# A helical minibinder on an AsnC-family regulator

The target is an AsnC-family transcriptional regulator from Cohaesibacter, possibly just one domain of it. All structures and effects described here are predicted, and no binding measurements enter into them.

Target sequence: MRRSLDDLDRKLIRLLQADARLSTSEIGRKLDVARSTVHERIERLKREGVIDGFTVLLNSDPMEALNRAIVFVEIDPKLQGPIVQKLEGYPEISSCFTVNGAFDLSLIVEMPQLEDLDVLLDEIGEIQGVVRTMTNIILAKKFDRRHTLINETAKKLFGSEPF

Starting design: SRDPEDVVREIFEELQLDGLPEEDLRLLLEFARENRDQVSGFLNRPKAPASMKLFAFVVHIRRPAPGSAYKAAGLAAYEAVFGQ

This is the structural model for those sequences.
């Protein structure tokens, strides 16, 4: 996507990230723009796929019962690009990071059935340039603050109540 | 490689998903047909059992994309297989 967000788009997105229930009138007052401008911008951002939708944050995800693992991967560094491209084709791999240390990549993988992890690990190991893998099963999520910190930061930047 | 729509039909038969609403099944087949290039790679995995392919398919549908009805149909299929 070649179109960049302008300053109004960024402010609009931050307001909606903090409280998606804000009306176009409230956003217009906060940003000092016409209500119709806000509506047009939201519709454009939806159409371009910048805004994917609106949802609620749940304490638990319907897929919360997934088994999760961290898979460390040692690779031939000359083949990193092709390897990452192949890994991207596995939807059960939710994240892929380059890391320092004994391994080159760290993956977060998710599966409803732990026995299927063995199939995935075999497939990863068959990718040309993958030397070895080391897997740690995630036993429990003790906490996850990523979404909470983003929401609190947006709240502070755009004022308190009421958004 | 096999047509993704045919693979999805085999997944429905193997996992006995005939109890799902016909509209949900039709939407999942439509998604496979409309997105052949994106889904072919992970649906054509000969060592993966049908449940693993279904999970990969449902996760792919849930990523940001048009067609929220596909996401609901995918979640229904996921719950039928894994939600016990």
């Amino acid at each position: 996507m070649r179109r960049s967000l302008d300053d109004l788009d960024r402010k609009l997105i931050r307001l909606l990230q903090a409280d998606a229930r804000l009306s176009t009138s409230e956003i217009g007052r906060k940003l000092d723009v016409a209500r119709s401008t806000v509506h047009e911008r939201i519709e454009r951002l939806k159409r371009e796929g910048v805004i994917d939708g609106f949802t609620v944050l749940l304490n638990s995800d319907p897929m919360e019962a997934l088994n999760r693992a961290i898979v460390f991967v040692e690779i031939d560094p000359k083949l990193q690009g092709p390897i990452v491209q192949k890994l991207e084709g596995y939807p059960e791999i939710s994240s892929c990071f380059t890391v320092n240390g004994a391994f080159d990549l760290s993956l977060i993988v998710e599966m409803p059935q732990l026995e299927d992890l063995d199939v995935l690990l075999d497939e990863i190991g068959e990718i040309q340039g993958v030397v070895r893998t080391m897997t740690n099963i995630i036993l429990a999520k003790k906490f996850d603050r990523r979404h909470t910190l983003i929401n609190e930061t947006a709240k502070k930047l755009f004022g308190s109540e009421p958004f | 490689s096999r047509d993704p729509e045919d693979v999805v039909r085999e997944i429905f038969e193997e996992l006995q998903l005939d109890g799902l609403p016909e509209e949900d099944l039709r939407l999942l087949l439509e998604f496979a047909r409309e997105n052949r290039d994106q889904v072919s790679g992970f649906l054509n995995r000969p060592k993966a059992p049908a449940s693993m392919k279904l999970f990969a398919f449902v996760v792919h549908i849930r990523r940001p994309a048009p067609g929220s009805a596909y996401k609901a149909a995918g979640l229904a299929a996921y719950e039928a297989v894994f939600g016990q």

The 84-residue binder lays helix 4 across the target. Its Phe42, Ala56, Val59 and His60 surround the target's Pro91, while its Met52 and Phe55 pack alongside. From helix 5, Tyr78 and Phe82 reach the target loops bearing Met63 and Pro112. The binder's Arg45, Lys47 and Arg62 form salt bridges, and its Ser51 hydrogen-bonds to the target's Gln113.

Each variant is built on the best design so far, the template, and compared with it. Replacements are always in the binder.

## Around the target's Pro91

The first variant changes arginine 45 to methionine and tyrosine 78 to histidine. Arg45 packs on the target's Tyr90 and pairs with Glu92 and Glu123; Tyr78 rests on Met63 and Leu66. Predicted association is strongly disfavored relative to the template. No reliable docking emerges, plausibly because salt bridges and packing are given up together.

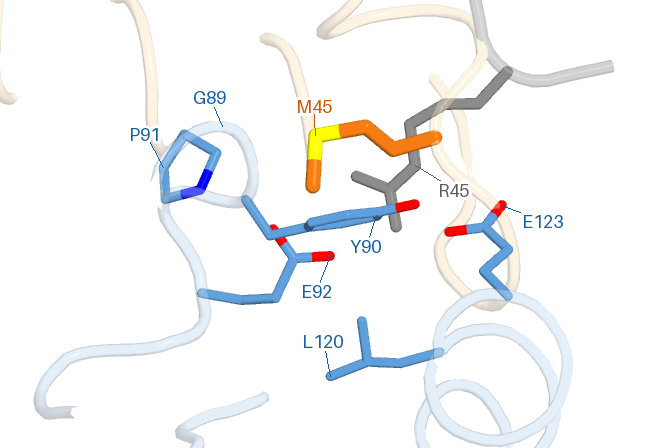
Arginine 45 to methionine, overlaid on the earlier pose near Tyr90, Glu92 and Glu123, with the old side chain gray, the new one orange and target residues blue. In every panel, a dashed line is a polar contact in that particular model; the text counts only contacts that most of the models share.

Next come alanine 56 to histidine, against the target's Pro91, and leucine 75 to tyrosine, which starts without a steady contact. Here the pair sharply lowers predicted binding. The binder finds no convincing placement; a ring may not fit where alanine's methyl meets the proline.

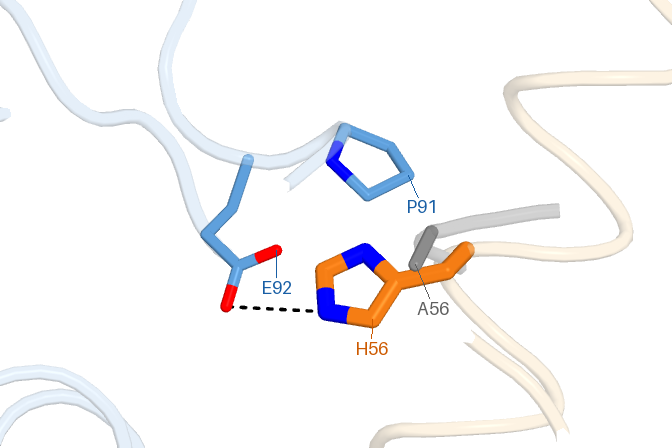
Alanine 56 to histidine, beside the target's Pro91 and Glu92.

The binder is then altered by phenylalanine 42 to glutamine, on the target's Pro91, and arginine 45 to tryptophan, at the salt bridges to Glu92 and Glu123. Its modelled grip is greatly loosened. The pose becomes uncertain, and either the lost ring or the lost charge could be responsible.

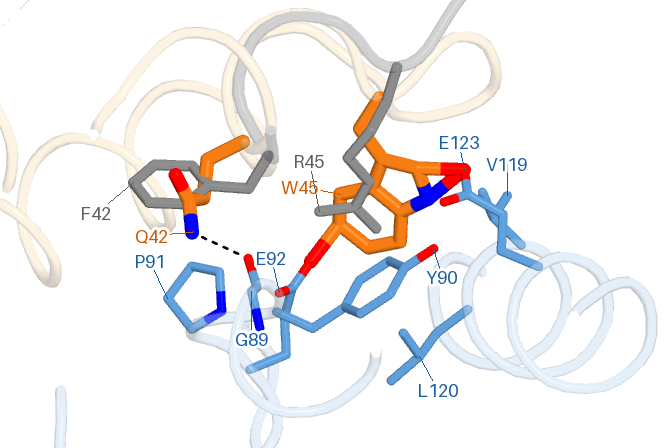
Phenylalanine 42 to glutamine and arginine 45 to tryptophan, near the target's Pro91, Glu92 and Glu123.

Suppose the binder acquires valine 7 to isoleucine, off the interface in helix 1, and valine 59 to alanine, on the target's Pro91. The complex is expected to be more stable, and this becomes the template. Ala59 still touches Pro91, and the binder's Val58, Tyr78 and Glu79 gain contacts with Met63, Pro112 and Pro62, respectively. A smaller side chain may let the helices settle closer, although Ile7 could contribute.

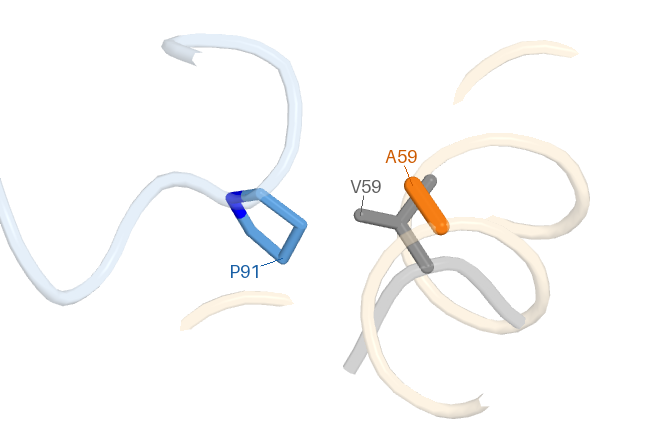
Valine 59 to alanine, beside the target's Pro91.

## The central patch and its rim

Phenylalanine 55 to leucine comes with tyrosine 78 to phenylalanine. Phe55 spans the target's Met63, Leu66, Glu92, Glu110, Met111 and Pro112, and Tyr78 shares Met63, Leu66 and Pro112. The computed association is heavily disfavored, with no dependable pose. Leucine probably covers this broad patch poorly, though the missing tyrosine hydroxyl may also matter.

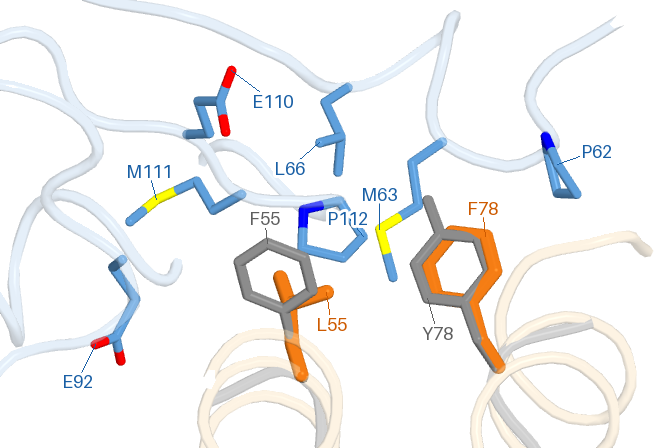
Phenylalanine 55 to leucine and tyrosine 78 to phenylalanine, overlaid on the earlier pose near the target's Met63, Leu66 and Pro112.

Lysine 47 to tyrosine replaces the partner of the target's Glu126, and alanine 56 to tyrosine replaces a neighbor of Pro91. Together they lower predicted binding steeply. No clear arrangement survives, consistent with crowding at 56, a missing salt bridge, or both.

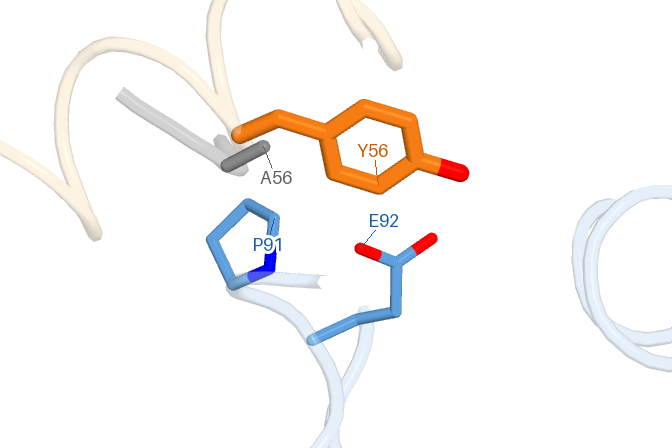
Alanine 56 to tyrosine, with the target's Pro91 and Glu92.

Alanine 48 to valine alters a loop residue grazing the target's Val119, while methionine 52 to glutamine alters one packed on Asp116, Val119 and Leu120. The predicted grip loosens. Val48 only brushes the target. Gln52 hydrogen-bonds to Glu92 and touches Met111 and Asp116, but leaves Val119 and Leu120; the binder also loses its Ser51 hydrogen bond and Phe55's contact with Met111. An amide seems a poor exchange for methionine's hydrophobic cover.

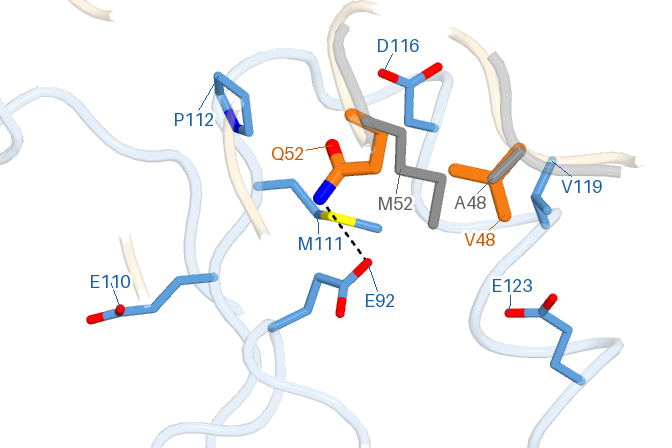
Alanine 48 to valine and methionine 52 to glutamine, near the target's Glu92, Asp116 and Val119.

Now take alanine 59 to valine, back at the target's Pro91, with phenylalanine 82 to tyrosine, on Pro112 and Gln113. The complex is expected to be less stable. Both positions keep their partners, but the binder's Ser51 loses its bond to Gln113. Renewed bulk at 59 is one possible cause.

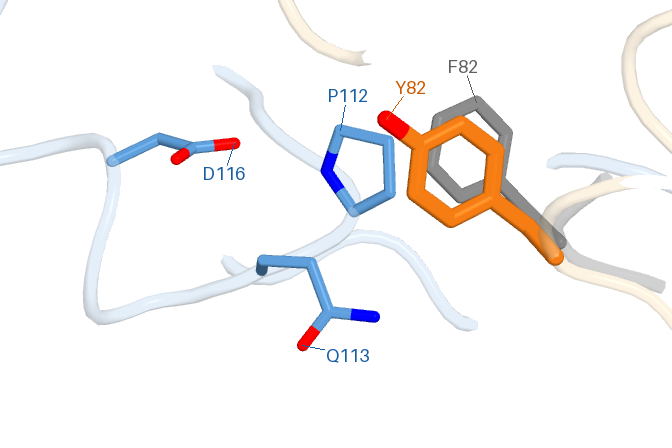
Phenylalanine 82 to tyrosine, near the target's Pro112 and Gln113.

## The scaffold and helices 4 and 5

Glutamate 5 to alanine and alanine 69 to proline involve no steady target contacts. Association is predicted to be favored over the template, so both are carried forward. Neither new residue engages the target. The binder's Pro66 gains the target's Phe54, while its Phe55 and Val58 leave Met63 and its Glu79 leaves Pro62. These shifts do not explain the gain; proline may help define the start of helix 5.

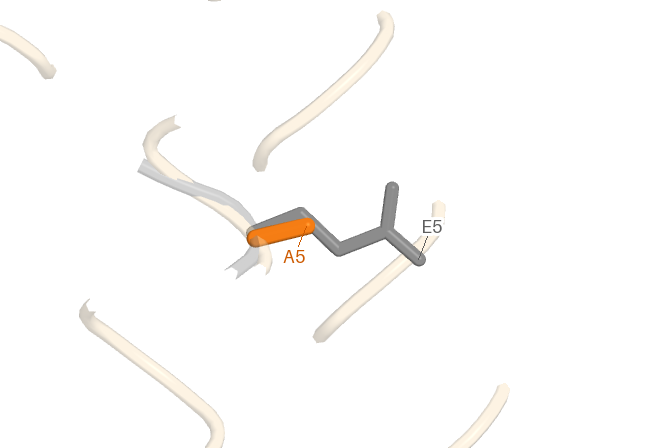
Glutamate 5 to alanine, with no target residue near enough to show.

Phenylalanine 55 to tyrosine, in the central patch, is paired with phenylalanine 82 to tyrosine, on the target's Pro112 and Gln113. This keeps predicted binding about steady, and the template stays. Both rings retain their partners, though the Ser51 hydrogen bond is lost again. Apparently the rings do the work and can accommodate a hydroxyl.

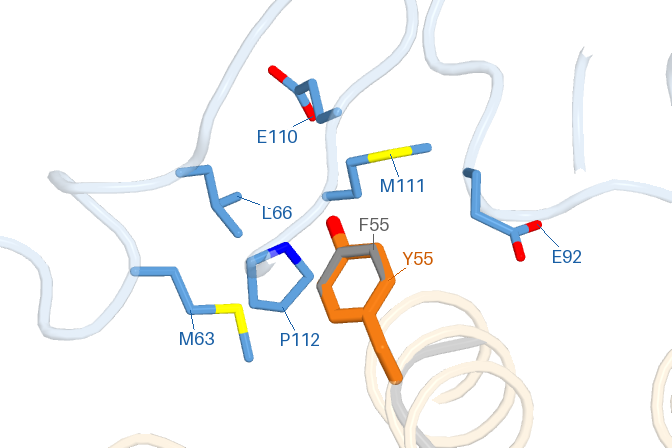
Phenylalanine 55 to tyrosine, among the target's Leu66, Glu92, Met111 and Pro112.

Phenylalanine 42 to methionine and alanine 56 to glutamate both change residues lying on the target's Pro91. The modelled grip is loosened severely, leaving no trustworthy pose. Glutamate brings bulk and negative charge near the target's Glu92, a likely mismatch, though Met42 may share the blame.

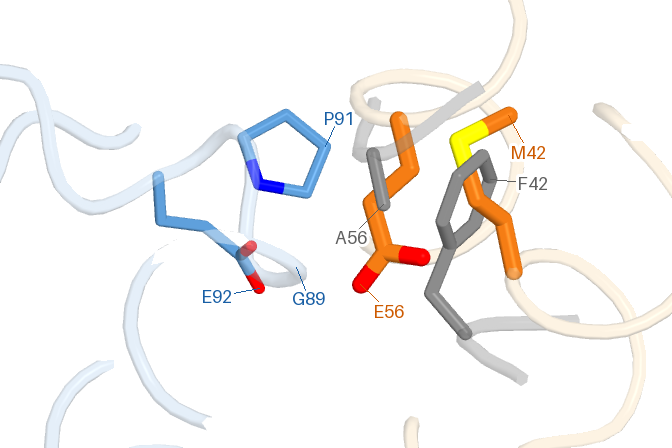
Phenylalanine 42 to methionine and alanine 56 to glutamate, near the target's Pro91 and Glu92.

Alanine 56 to glutamate returns, this time with tyrosine 78 to histidine, whose original ring covers the target's Met63, Leu66 and Pro112. The complex should be far less stable in the prediction, and its geometry is unresolved. Each larger residue tried at 56 has fared this way, suggesting tight space, although none was tested alone.

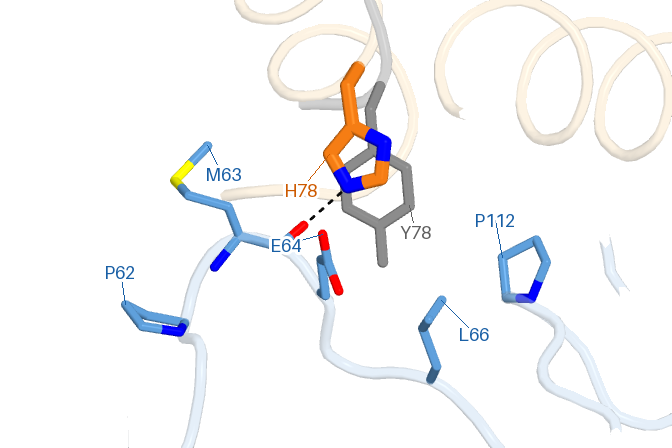
Tyrosine 78 to histidine, near the target's Met63, Leu66 and Pro112.

Alanine 59 to leucine, on the target's Pro91, accompanies leucine 75 to phenylalanine, which by now sits on Pro62. Predicted association is disfavored. Leu59 keeps Pro91, Phe75 adds Met63 and the binder's Met52 gains Met111. However, its His60 leaves Pro91, Tyr78 leaves Pro112 and Ser51 loses Gln113. As with valine, bulk at 59 may keep the helix from seating.

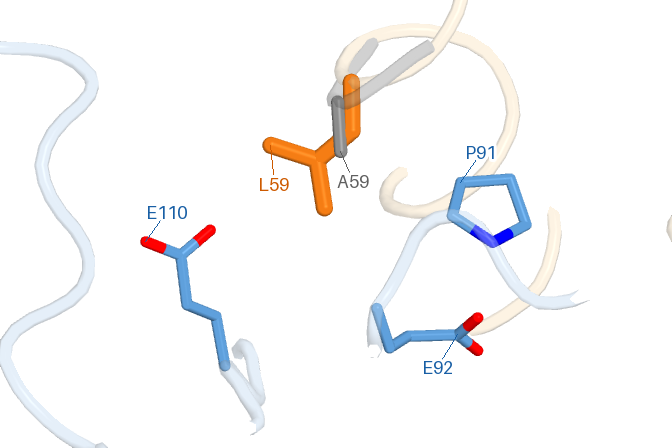
Alanine 59 to leucine, near the target's Pro91, Glu92 and Glu110.

Aspartate 24 to asparagine, in helix 2, and lysine 71 to glutamate, in helix 5, both start without steady target contacts. Here the pair raises predicted binding greatly and joins the template. Neither gains a contact itself, but the binder's Phe55, Val58 and Leu75 pick up the target's Met63, while Ala59 leaves Pro91 and Pro66 leaves Gly53 and Phe54. The effect looks indirect, and the contacts do not reveal its cause.

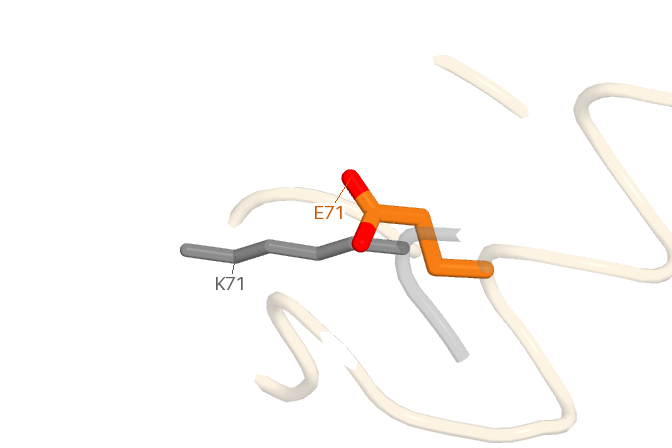
Lysine 71 to glutamate, with no target residue close enough to appear.

## Toward the target's Met63

Alanine 48 to phenylalanine enlarges the residue skimming the target's Val119, and valine 58 to alanine trims one resting on Met63. The computed grip loosens. Phe48 packs on Val119, Leu120 and Glu123, but the binder's Arg45 loses Glu123, Met52 loses Leu120, and Ala58 scarcely reaches Met63. The new ring seems to displace useful neighbors.

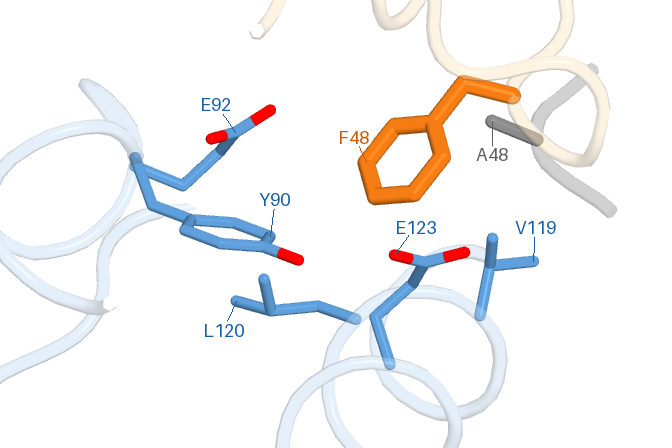
Alanine 48 to phenylalanine, against the target's Val119, Leu120 and Glu123.

Consider serine 51 to glutamine, at the hydrogen bond to the target's Gln113, with tyrosine 78 to methionine, on Pro62, Met63 and Pro112. The complex is expected to be much less stable. Both new side chains merely graze the target, and the binder's Val58 loses Met63, although Ala59 regains Pro91. These flexible chains apparently reproduce neither serine's short bond nor tyrosine's broad packing.

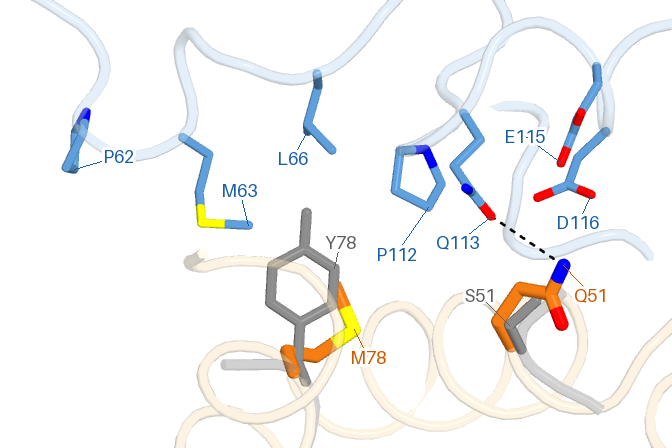
Serine 51 to glutamine and tyrosine 78 to methionine, near the target's Met63, Pro112 and Gln113.

Phenylalanine 55 to glutamate and tyrosine 78 to histidine alter the two rings sharing the target's Met63 and Pro112. Predicted association is strongly disfavored, and no credible docking remains. A carboxylate would sit badly on a largely hydrophobic patch edged by the target's Glu92 and Glu110, and histidine offers less nonpolar surface.

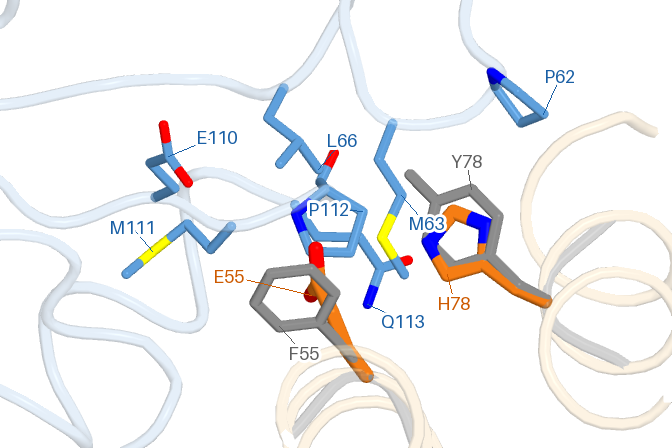
Phenylalanine 55 to glutamate and tyrosine 78 to histidine, overlaid on the earlier pose near the target's Met63, Glu110 and Pro112.

At the same two sites, phenylalanine 55 to methionine comes with tyrosine 78 to asparagine. Here predicted binding drops sharply, again without a settled pose. Losing both rings probably strips away too much packing, though their shares cannot be separated.

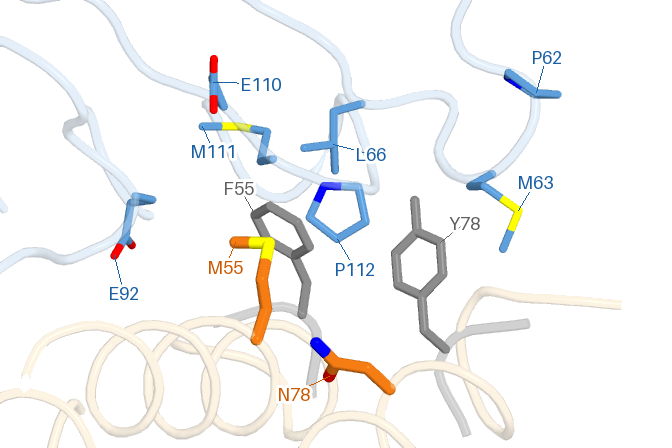
Phenylalanine 55 to methionine and tyrosine 78 to asparagine, near the target's Met63, Leu66 and Pro112.

## What the target asks of a binder

The best design carries Ala5, Ile7, Asn24, Ala59, Pro69 and Glu71. It is predicted to bind far better than the start, with a confidently modelled interface.

Final design: SRDPADIVREIFEELQLDGLPEENLRLLLEFARENRDQVSGFLNRPKAPASMKLFAFVAHIRRPAPGSPYEAAGLAAYEAVFGQ

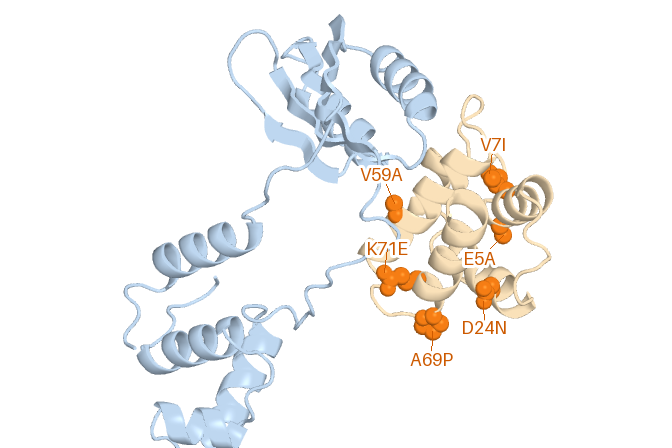
The final complex, with the target pale blue, the binder pale orange and side chains that differ from the start as orange spheres.

The predictions favor a binder with an aromatic ring at 55, phenylalanine or tyrosine, and with Tyr78, Val58 and Leu75 gathered around the target's Met63. Its Phe82 covers Pro112, and its Met52 supplies a hydrophobic chain for Val119 and Leu120. Around the target's Pro91, they favor Phe42 and alanine at 56 and 59. The binder's Arg45, Lys47 and Arg62 complement the acidic rim, and its short Ser51 reaches Gln113.

They disfavor bulk at 48, 56 or 59, acids near the target's Glu92, and loss of the central rings or salt bridges. Since replacements always came in pairs, these preferences are inferences. Most of those retained lie off the interface, so the predictions favor keeping the main contacts and varying the scaffold behind them.